# Tuning a minibinder against a YgiT-type zinc finger protein

Target, a YgiT-type zinc finger protein from Enterobacteriaceae: MKSVTKPCPICGEDALSFNQTNQLVNIKVKPPTIREVPSVVYVCDTHGWFSLSEQINRLVTSNDDPAAKQKLAVIVKERYVPEQDQPLALKPIESLA

Starting minibinder, 78 residues: MVRISAEDFKKLLKDGKAEKEETPYYTIYTLRFGNLVVRLMRFTDDEDEEDEDIYYAQLQGNARLYVDDDGNFVIVSV

Predicted starting complex, target first:
Amino acid sequence: MKSVTKPCPICGEDALSFNQTNQLVNIKVKPPTIREVPSVVYVCDTHGWFSLSEQINRLVTSNDDPAAKQKLAVIVKERYVPEQDQPLALKPIESLA
Amino acid sequence: MVRISAEDFKKLLKDGKAEKEETPYYTIYTLRFGNLVVRLMRFTDDEDEEDEDIYYAQLQGNARLYVDDDGNFVIVSV
Repeated sequence: MKSVTKPCPICGEDALSFNQTNQLVNIKVKPPTIREVPSVVYVCDTHGWFSLSEQINRLVTSNDDPAAKQKLAVIVKERYVPEQDQPLALKPIESLA
Repeated sequence: MVRISAEDFKKLLKDGKAEKEETPYYTIYTLRFGNLVVRLMRFTDDEDEEDEDIYYAQLQGNARLYVDDDGNFVIVSV
């Protein structure tokens, strides 16, 4: 869909952003299950192209958790791949819990 | 539209027939069903073995997944 300009959650500079709905696919259970994961994609000139679940996005855009912003920055810098054909993804919080 | 049993879908992922791209942080599996392409990511940054059968598909490429009433996967063009 159309992108909008939002502050990068890591550095605060203008980034392109758009929503997408990702899928968690569980083949451990019978029948298998699919859970929709609403997500936000950022395209930041400095930090690149990455995707956050909506839960993580709220956590890192809140001023209540500066440690989450720092952790995101470390992960994105560590895992950045130039010219990748999909956004860098983080494990959704729900799957971590 | 392509329909595949859950068992056959799992075999494609587990028996080494899927194309793989491995990094220290995740593995991306690419499954091709004619012109439909499904890309599934498995995170490897945790040692939790319970997550080995849980995959994450980002909405890019040309297909989405559904599960029908019989428990089959249905792959649909986006």

The site comprised the target's strand around Asn22 to Asn26, the adjoining loop through Pro32, and a long, mostly loop segment from Glu78 to Ile93. All structures and binding outcomes here came from computation, not measurement. Each design added binder mutations to the baseline, the best design up to that point.

## The central strands and their loops

Computationally, the binder carrying Y56A + L65E bound far less favorably than the baseline. Binder Tyr56 had hydrogen-bonded to target Asn22 and Ser39 and packed against Leu24, Val37, Ala89 and Pro92, while binder Leu65 lay on target Val25. The mutant had no reliable pose. Removing the ring or placing a charge beside Val25 could have been responsible.

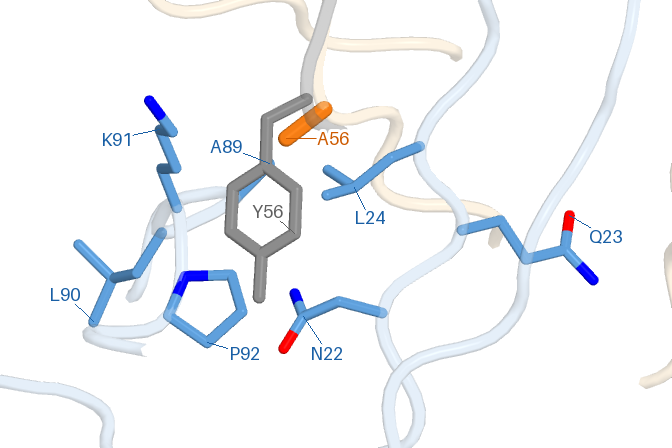
Y56A near target Asn22, Leu24 and Pro92, with the old side chain gray, the new one orange and target residues blue. Here and below, any dashes link polar atoms that lie close in one sampled model; some don't hold up in repeat predictions, and the text doesn't count them.

Next came D46M + Q58V, which left predicted binding about the same. Binder position 46 had no stable contact either way. Gln58 had hydrogen-bonded to target Ser51, Gln86 and the Pro87 backbone, whereas Val58 paired with the backbone of target Gln23, perhaps offsetting the loss. The baseline stood.

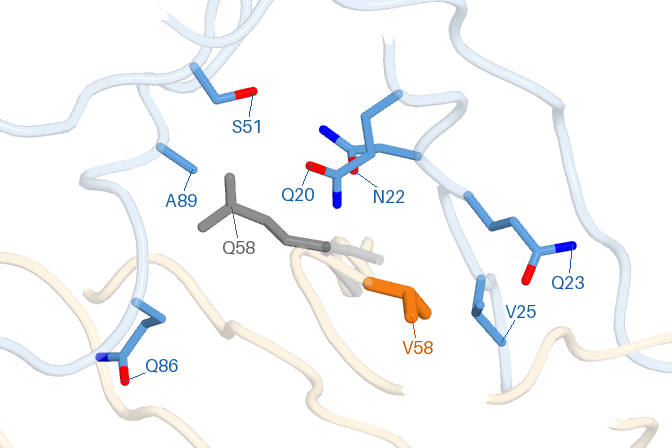
Q58V near target Gln23, Ser51 and Gln86.

The predicted outcome of R39S + L40W was a greatly destabilized complex. Binder Arg39 had formed a salt bridge with target Asp85, which serine cannot make, and Leu40 had only grazed target Val25. No dependable pose emerged to separate lost charge from added bulk.

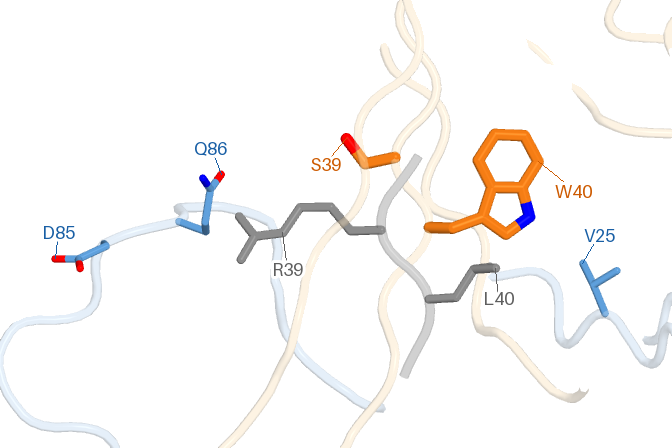
R39S + L40W near target Val25, Asp85 and Gln86.

In the baseline, D51Q + G71L seemed unfavorable to predicted binding. Neutral Gln51 lost the salt bridge from binder Asp51 to target Lys91. Binder Leu71 settled against target Pro31, but the bridge from Arg39 to target Asp85 also disappeared, and the new packing apparently did not compensate.

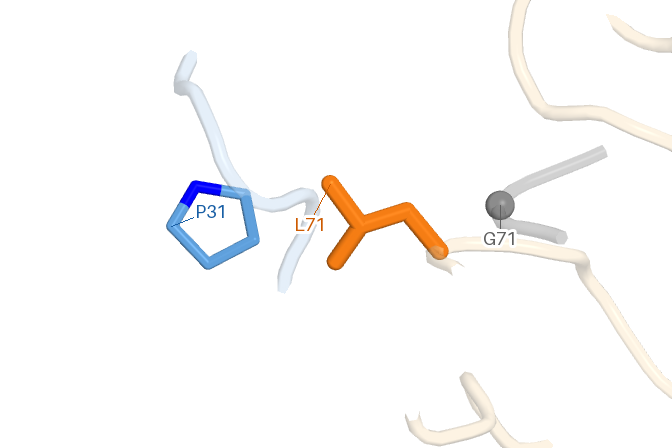
G71L beside target Pro31.

Predicted binding after I28N was stronger. Binder Ile28 had only brushed target Gln86, whereas Asn28 hydrogen-bonded to Gln84, and binder Tyr26 also came to rest on that target residue. A small amide probably suited this glutamine-rich loop better than a hydrocarbon. This design became the baseline.

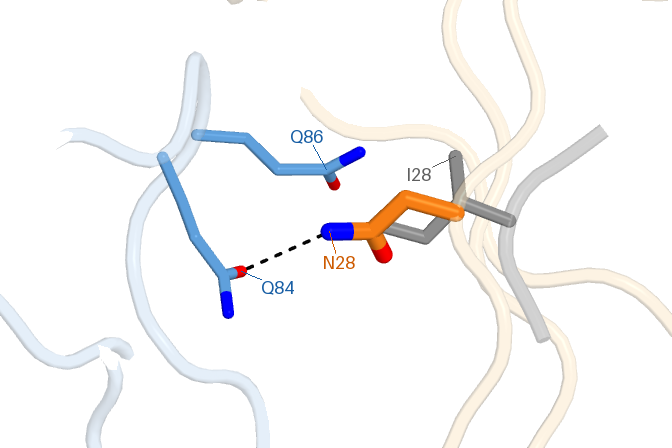
I28N near target Gln84 and Gln86.

## The face against target Glu78 to Lys91

F43A + I54M was highly unfavorable for predicted binding. Binder Phe43 had covered target Ala89, Leu90 and Lys91, but alanine held no lasting contact. Binder Met54 added target Leu24 to the existing contact with Asn26, yet the pose shifted. The missing ring was a plausible cause, though not isolated here.

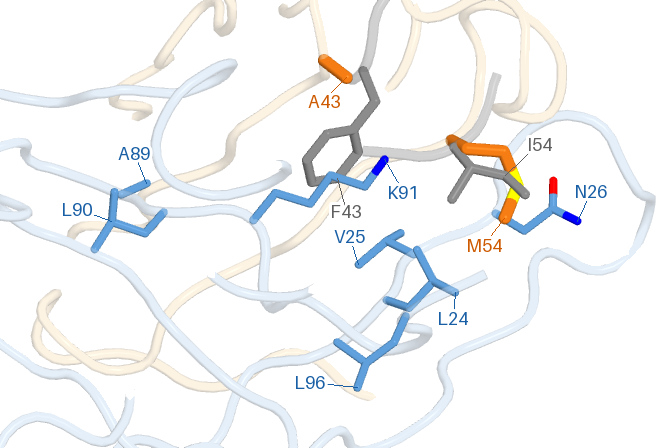
F43A + I54M near target Leu24, Asn26 and Ala89 to Lys91.

Computationally, the binder carrying Y25Q + F43M bound much less favorably than the baseline. Binder Tyr25 had hydrogen-bonded to target Glu78 and packed on Arg79, while Gln25 merely skimmed the area. Binder Met43 reached target Arg79 and Lys91 but left Ala89 and Leu90, and the pose moved. Flexible chains seemed poor substitutes for these rings.

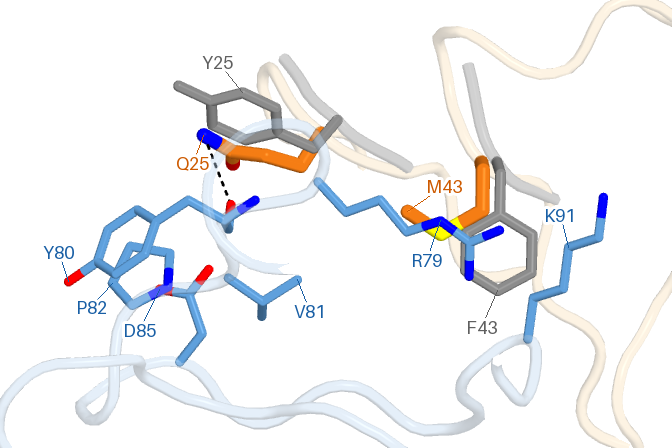
Y25Q + F43M near target Arg79, Val81 and Lys91, with the old binder laid onto the new pose.

Next came F43Q, which severely hurt predicted binding. Binder Gln43 kept only target Lys91, and Tyr25 lost its hydrogen bond to target Glu78. This single mutation showed that position 43 mattered in its own right, probably because a polar amide could not replace the ring against Ala89 and Leu90.

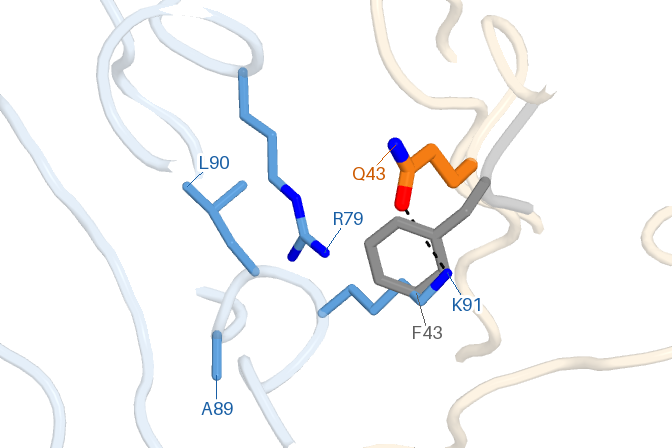
F43Q near target Ala89, Leu90 and Lys91.

## The strand pairing and its flanks

The predicted outcome of I54V + A57K was a far less stable complex. Binder Val54 still touched target Asn26, and Lys57 kept the backbone pairing with target Gln23 while adding side-chain contact. However, the pose shifted and binder Tyr25 left target Glu78 and Arg79. The local contacts did not explain why.

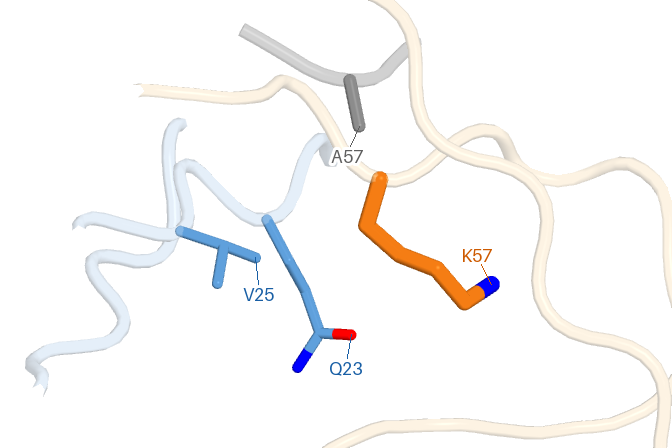
A57K near target Gln23 and Val25.

In the baseline, Y25Q + L65S appeared very unfavorable to predicted binding, and no credible pose was found. The mutations removed the binder ring facing target Glu78 and Arg79 and shrank Leu65, whose backbone had bonded to target Gln23. Serine could in principle keep that bond, so lost side-chain packing at either position was a likelier cause.

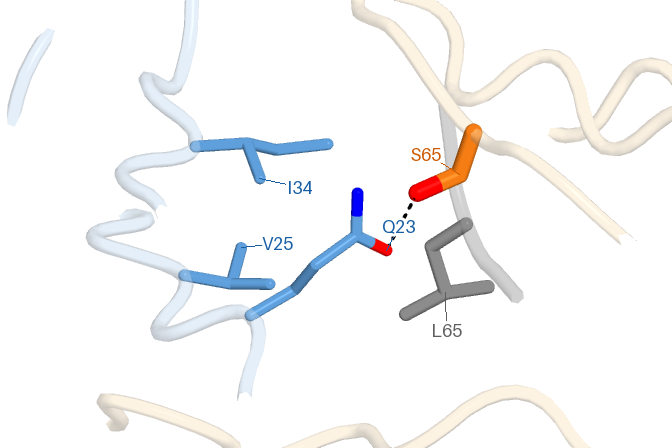
L65S near target Gln23, Val25 and Ile34.

Predicted binding after Y25N + F73Y was much weaker. Binder Asn25 scarcely reached target Arg79 and lost the bond to Glu78. Binder Tyr73 retained phenylalanine's contacts with target Val25, Ile27 and Pro32, though not Ile34. The shortened residue 25 or a hydroxyl in this nonpolar patch could have been costly.

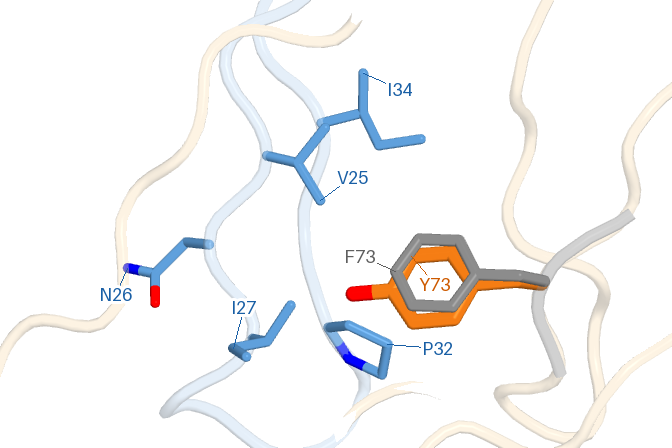
F73Y near target Val25, Ile27, Pro32 and Ile34.

K10E + L13R, in the binder's helix, was strongly unfavorable for predicted binding. Glu10 packed on target Ile27 as lysine had, while Arg13 lost leucine's marginal contact with it. Such small local changes explained little, although a charge at position 13 might have disturbed the binder's own packing.

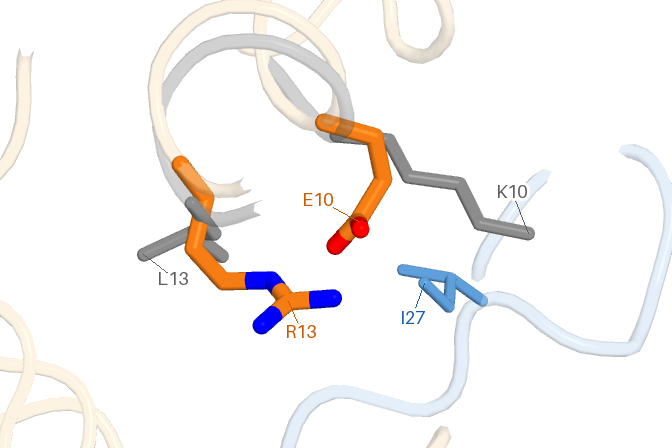
K10E + L13R near target Ile27, with the old binder laid onto the new pose.

## The sheet and loops around target Gln86 to Pro92

Computationally, the binder carrying F43V bound less favorably than the baseline, though the penalty was smaller than with glutamine. Binder Val43 also touched only target Lys91. Nonpolar character may have helped, but valine evidently lacked the reach to cover Ala89 and Leu90.

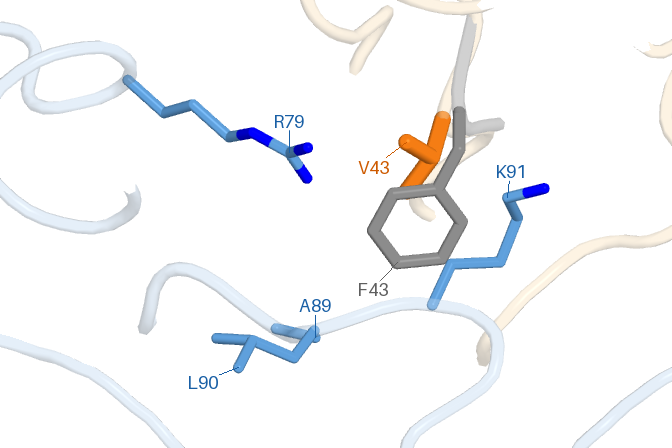
F43V near target Ala89, Leu90 and Lys91.

Next came L40W, which by itself greatly hurt predicted binding. Binder Leu40 had grazed target Gln86, and Trp40 only grazed Val25, but distant contacts with target Pro32, Glu78 and Gln84 vanished. The large indole may have distorted the binder. It could also have accounted for the earlier result with R39S, leaving the importance of Arg39 unresolved.

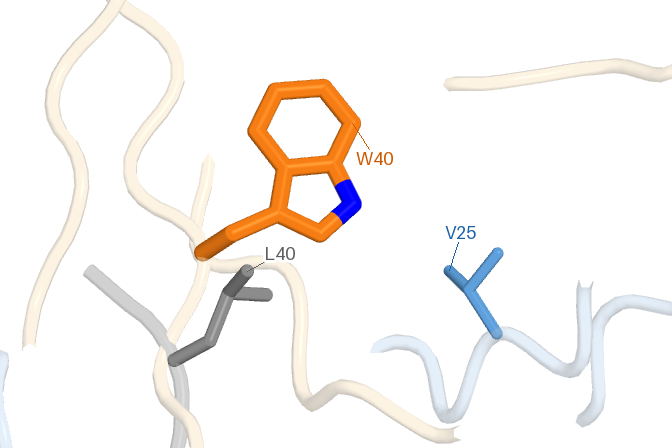
L40W near target Val25.

The predicted outcome of K10E + D51Y was a more stable complex. Binder Glu10 still lay on target Ile27. Binder Tyr51 traded the salt bridge for packing against target Lys91 and Pro92, whose hydrocarbon surfaces suit a ring, and so supplied contact that Gln51 had not. The result also cast suspicion on L13R in the earlier pair, although neither mutation here was tested alone. Both entered the baseline.

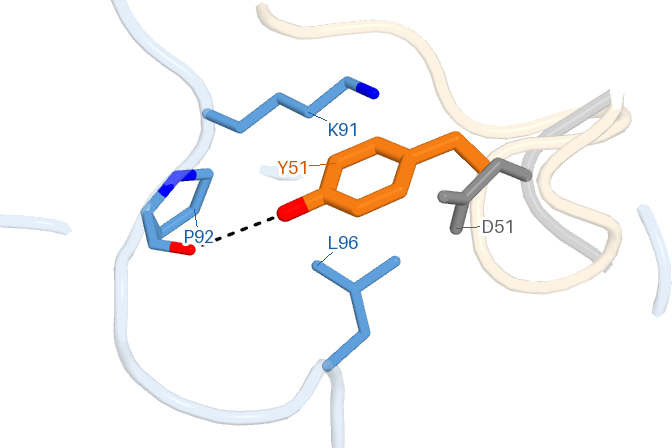
D51Y near target Lys91 and Pro92.

In that baseline, E21F + M41Q seemed favorable to predicted binding. Binder Glu21 had hardly met target Gln84, whereas Phe21 packed on both Val81 and Gln84. Binder Met41 had rested on target Leu88 and Ala89, and Gln41 hydrogen-bonded to the backbone of Pro87 and Ala89. Loops often leave backbone groups free for an amide, but the gain could not be divided between the mutations. Both were carried forward.

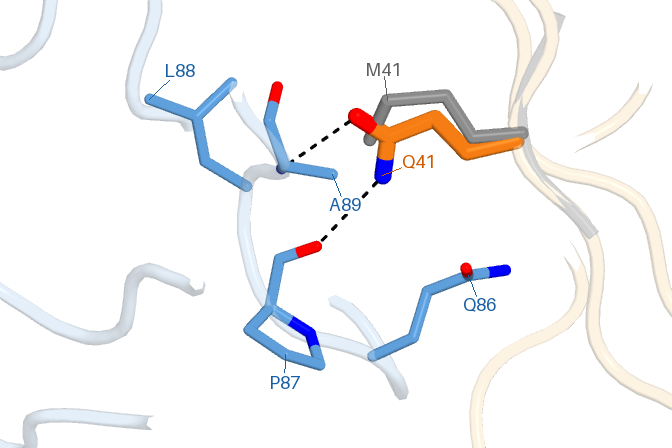
M41Q near target Pro87, Leu88 and Ala89.

## Contacts around target Ile27, Pro32 and Ala89

Predicted binding after D53N was essentially the same. Like aspartate, binder Asn53 paired with the backbone of target Ile27 and packed on Ile27 and Lys28. The charge therefore seemed dispensable, and the baseline kept Asp53.

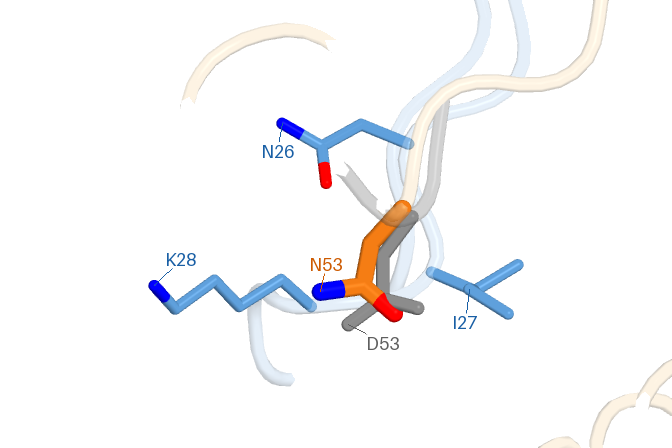
D53N near target Ile27 and Lys28.

L13F + V67A was very unfavorable for predicted binding. Binder Phe13 made no persistent target contact, and Ala67 kept target Ile34 but lost valine's contact with Pro32. Thinner packing on this nonpolar patch, or crowding within the binder at position 13, might have been the cause.

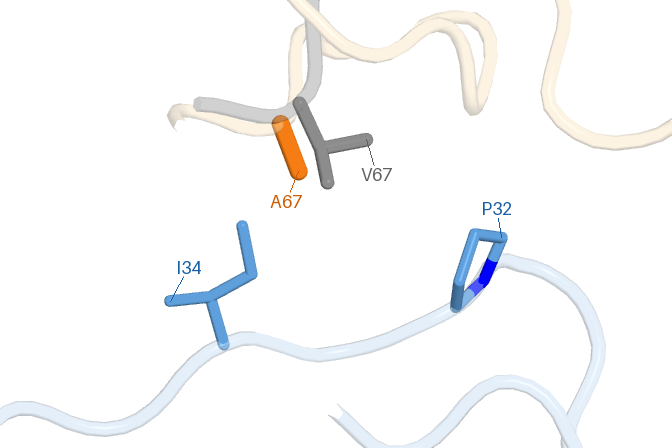
V67A near target Pro32 and Ile34.

Computationally, the binder carrying Q41R bound far less favorably than the baseline. Binder Arg41 still bonded to the backbone of target Pro87 but lost both the hydrogen bond and the packing at Ala89. Methionine and glutamine had each touched Ala89, suggesting that arginine was too long or too highly charged for this position.

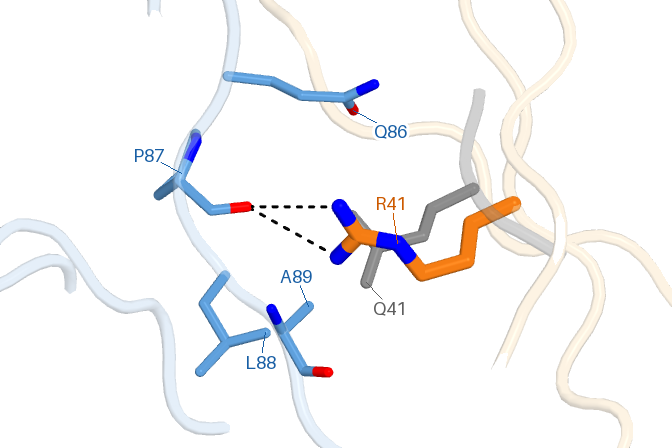
Q41R near target Pro87 and Ala89.

## The interface as a whole

The best design carried K10E + E21F + I28N + M41Q + D51Y. It was predicted to bind far better than the starting binder, with a confidently modelled interface.

Its sequence: MVRISAEDFEKLLKDGKAEKFETPYYTNYTLRFGNLVVRLQRFTDDEDEEYEDIYYAQLQGNARLYVDDDGNFVIVSV

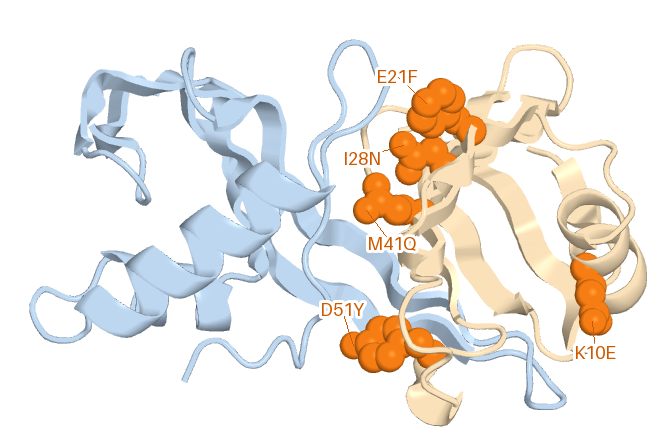
The final complex, with the target pale blue, the binder pale orange and side chains that differ from the start as orange spheres.

The predictions favored a binder whose residues 53 to 57 paired through the backbone with target Gln23, Val25 and Ile27, supported by aromatic packing. The clearest case was Phe43 over target Ala89 to Lys91. Paired mutations also pointed to keeping binder Tyr25 against target Glu78 and Arg79, Tyr56 between Leu24 and Pro92, and nonpolar Val67 and Phe73 on Pro32, along with Leu65. Rings at binder positions 21 and 51 accompanied further gains.

Along the target loop from Gln84 to Ala89, the predictions favored neutral amides at binder positions 28 and 41, although Asn28 ended up packing on Gln86 instead of bonding to Gln84. Binder positions 46, 53 and 58 tolerated the replacements tried. The changes to avoid were smaller or polar residues at 43, tryptophan at 40, arginine at 41 and, less certainly, larger residues at 13.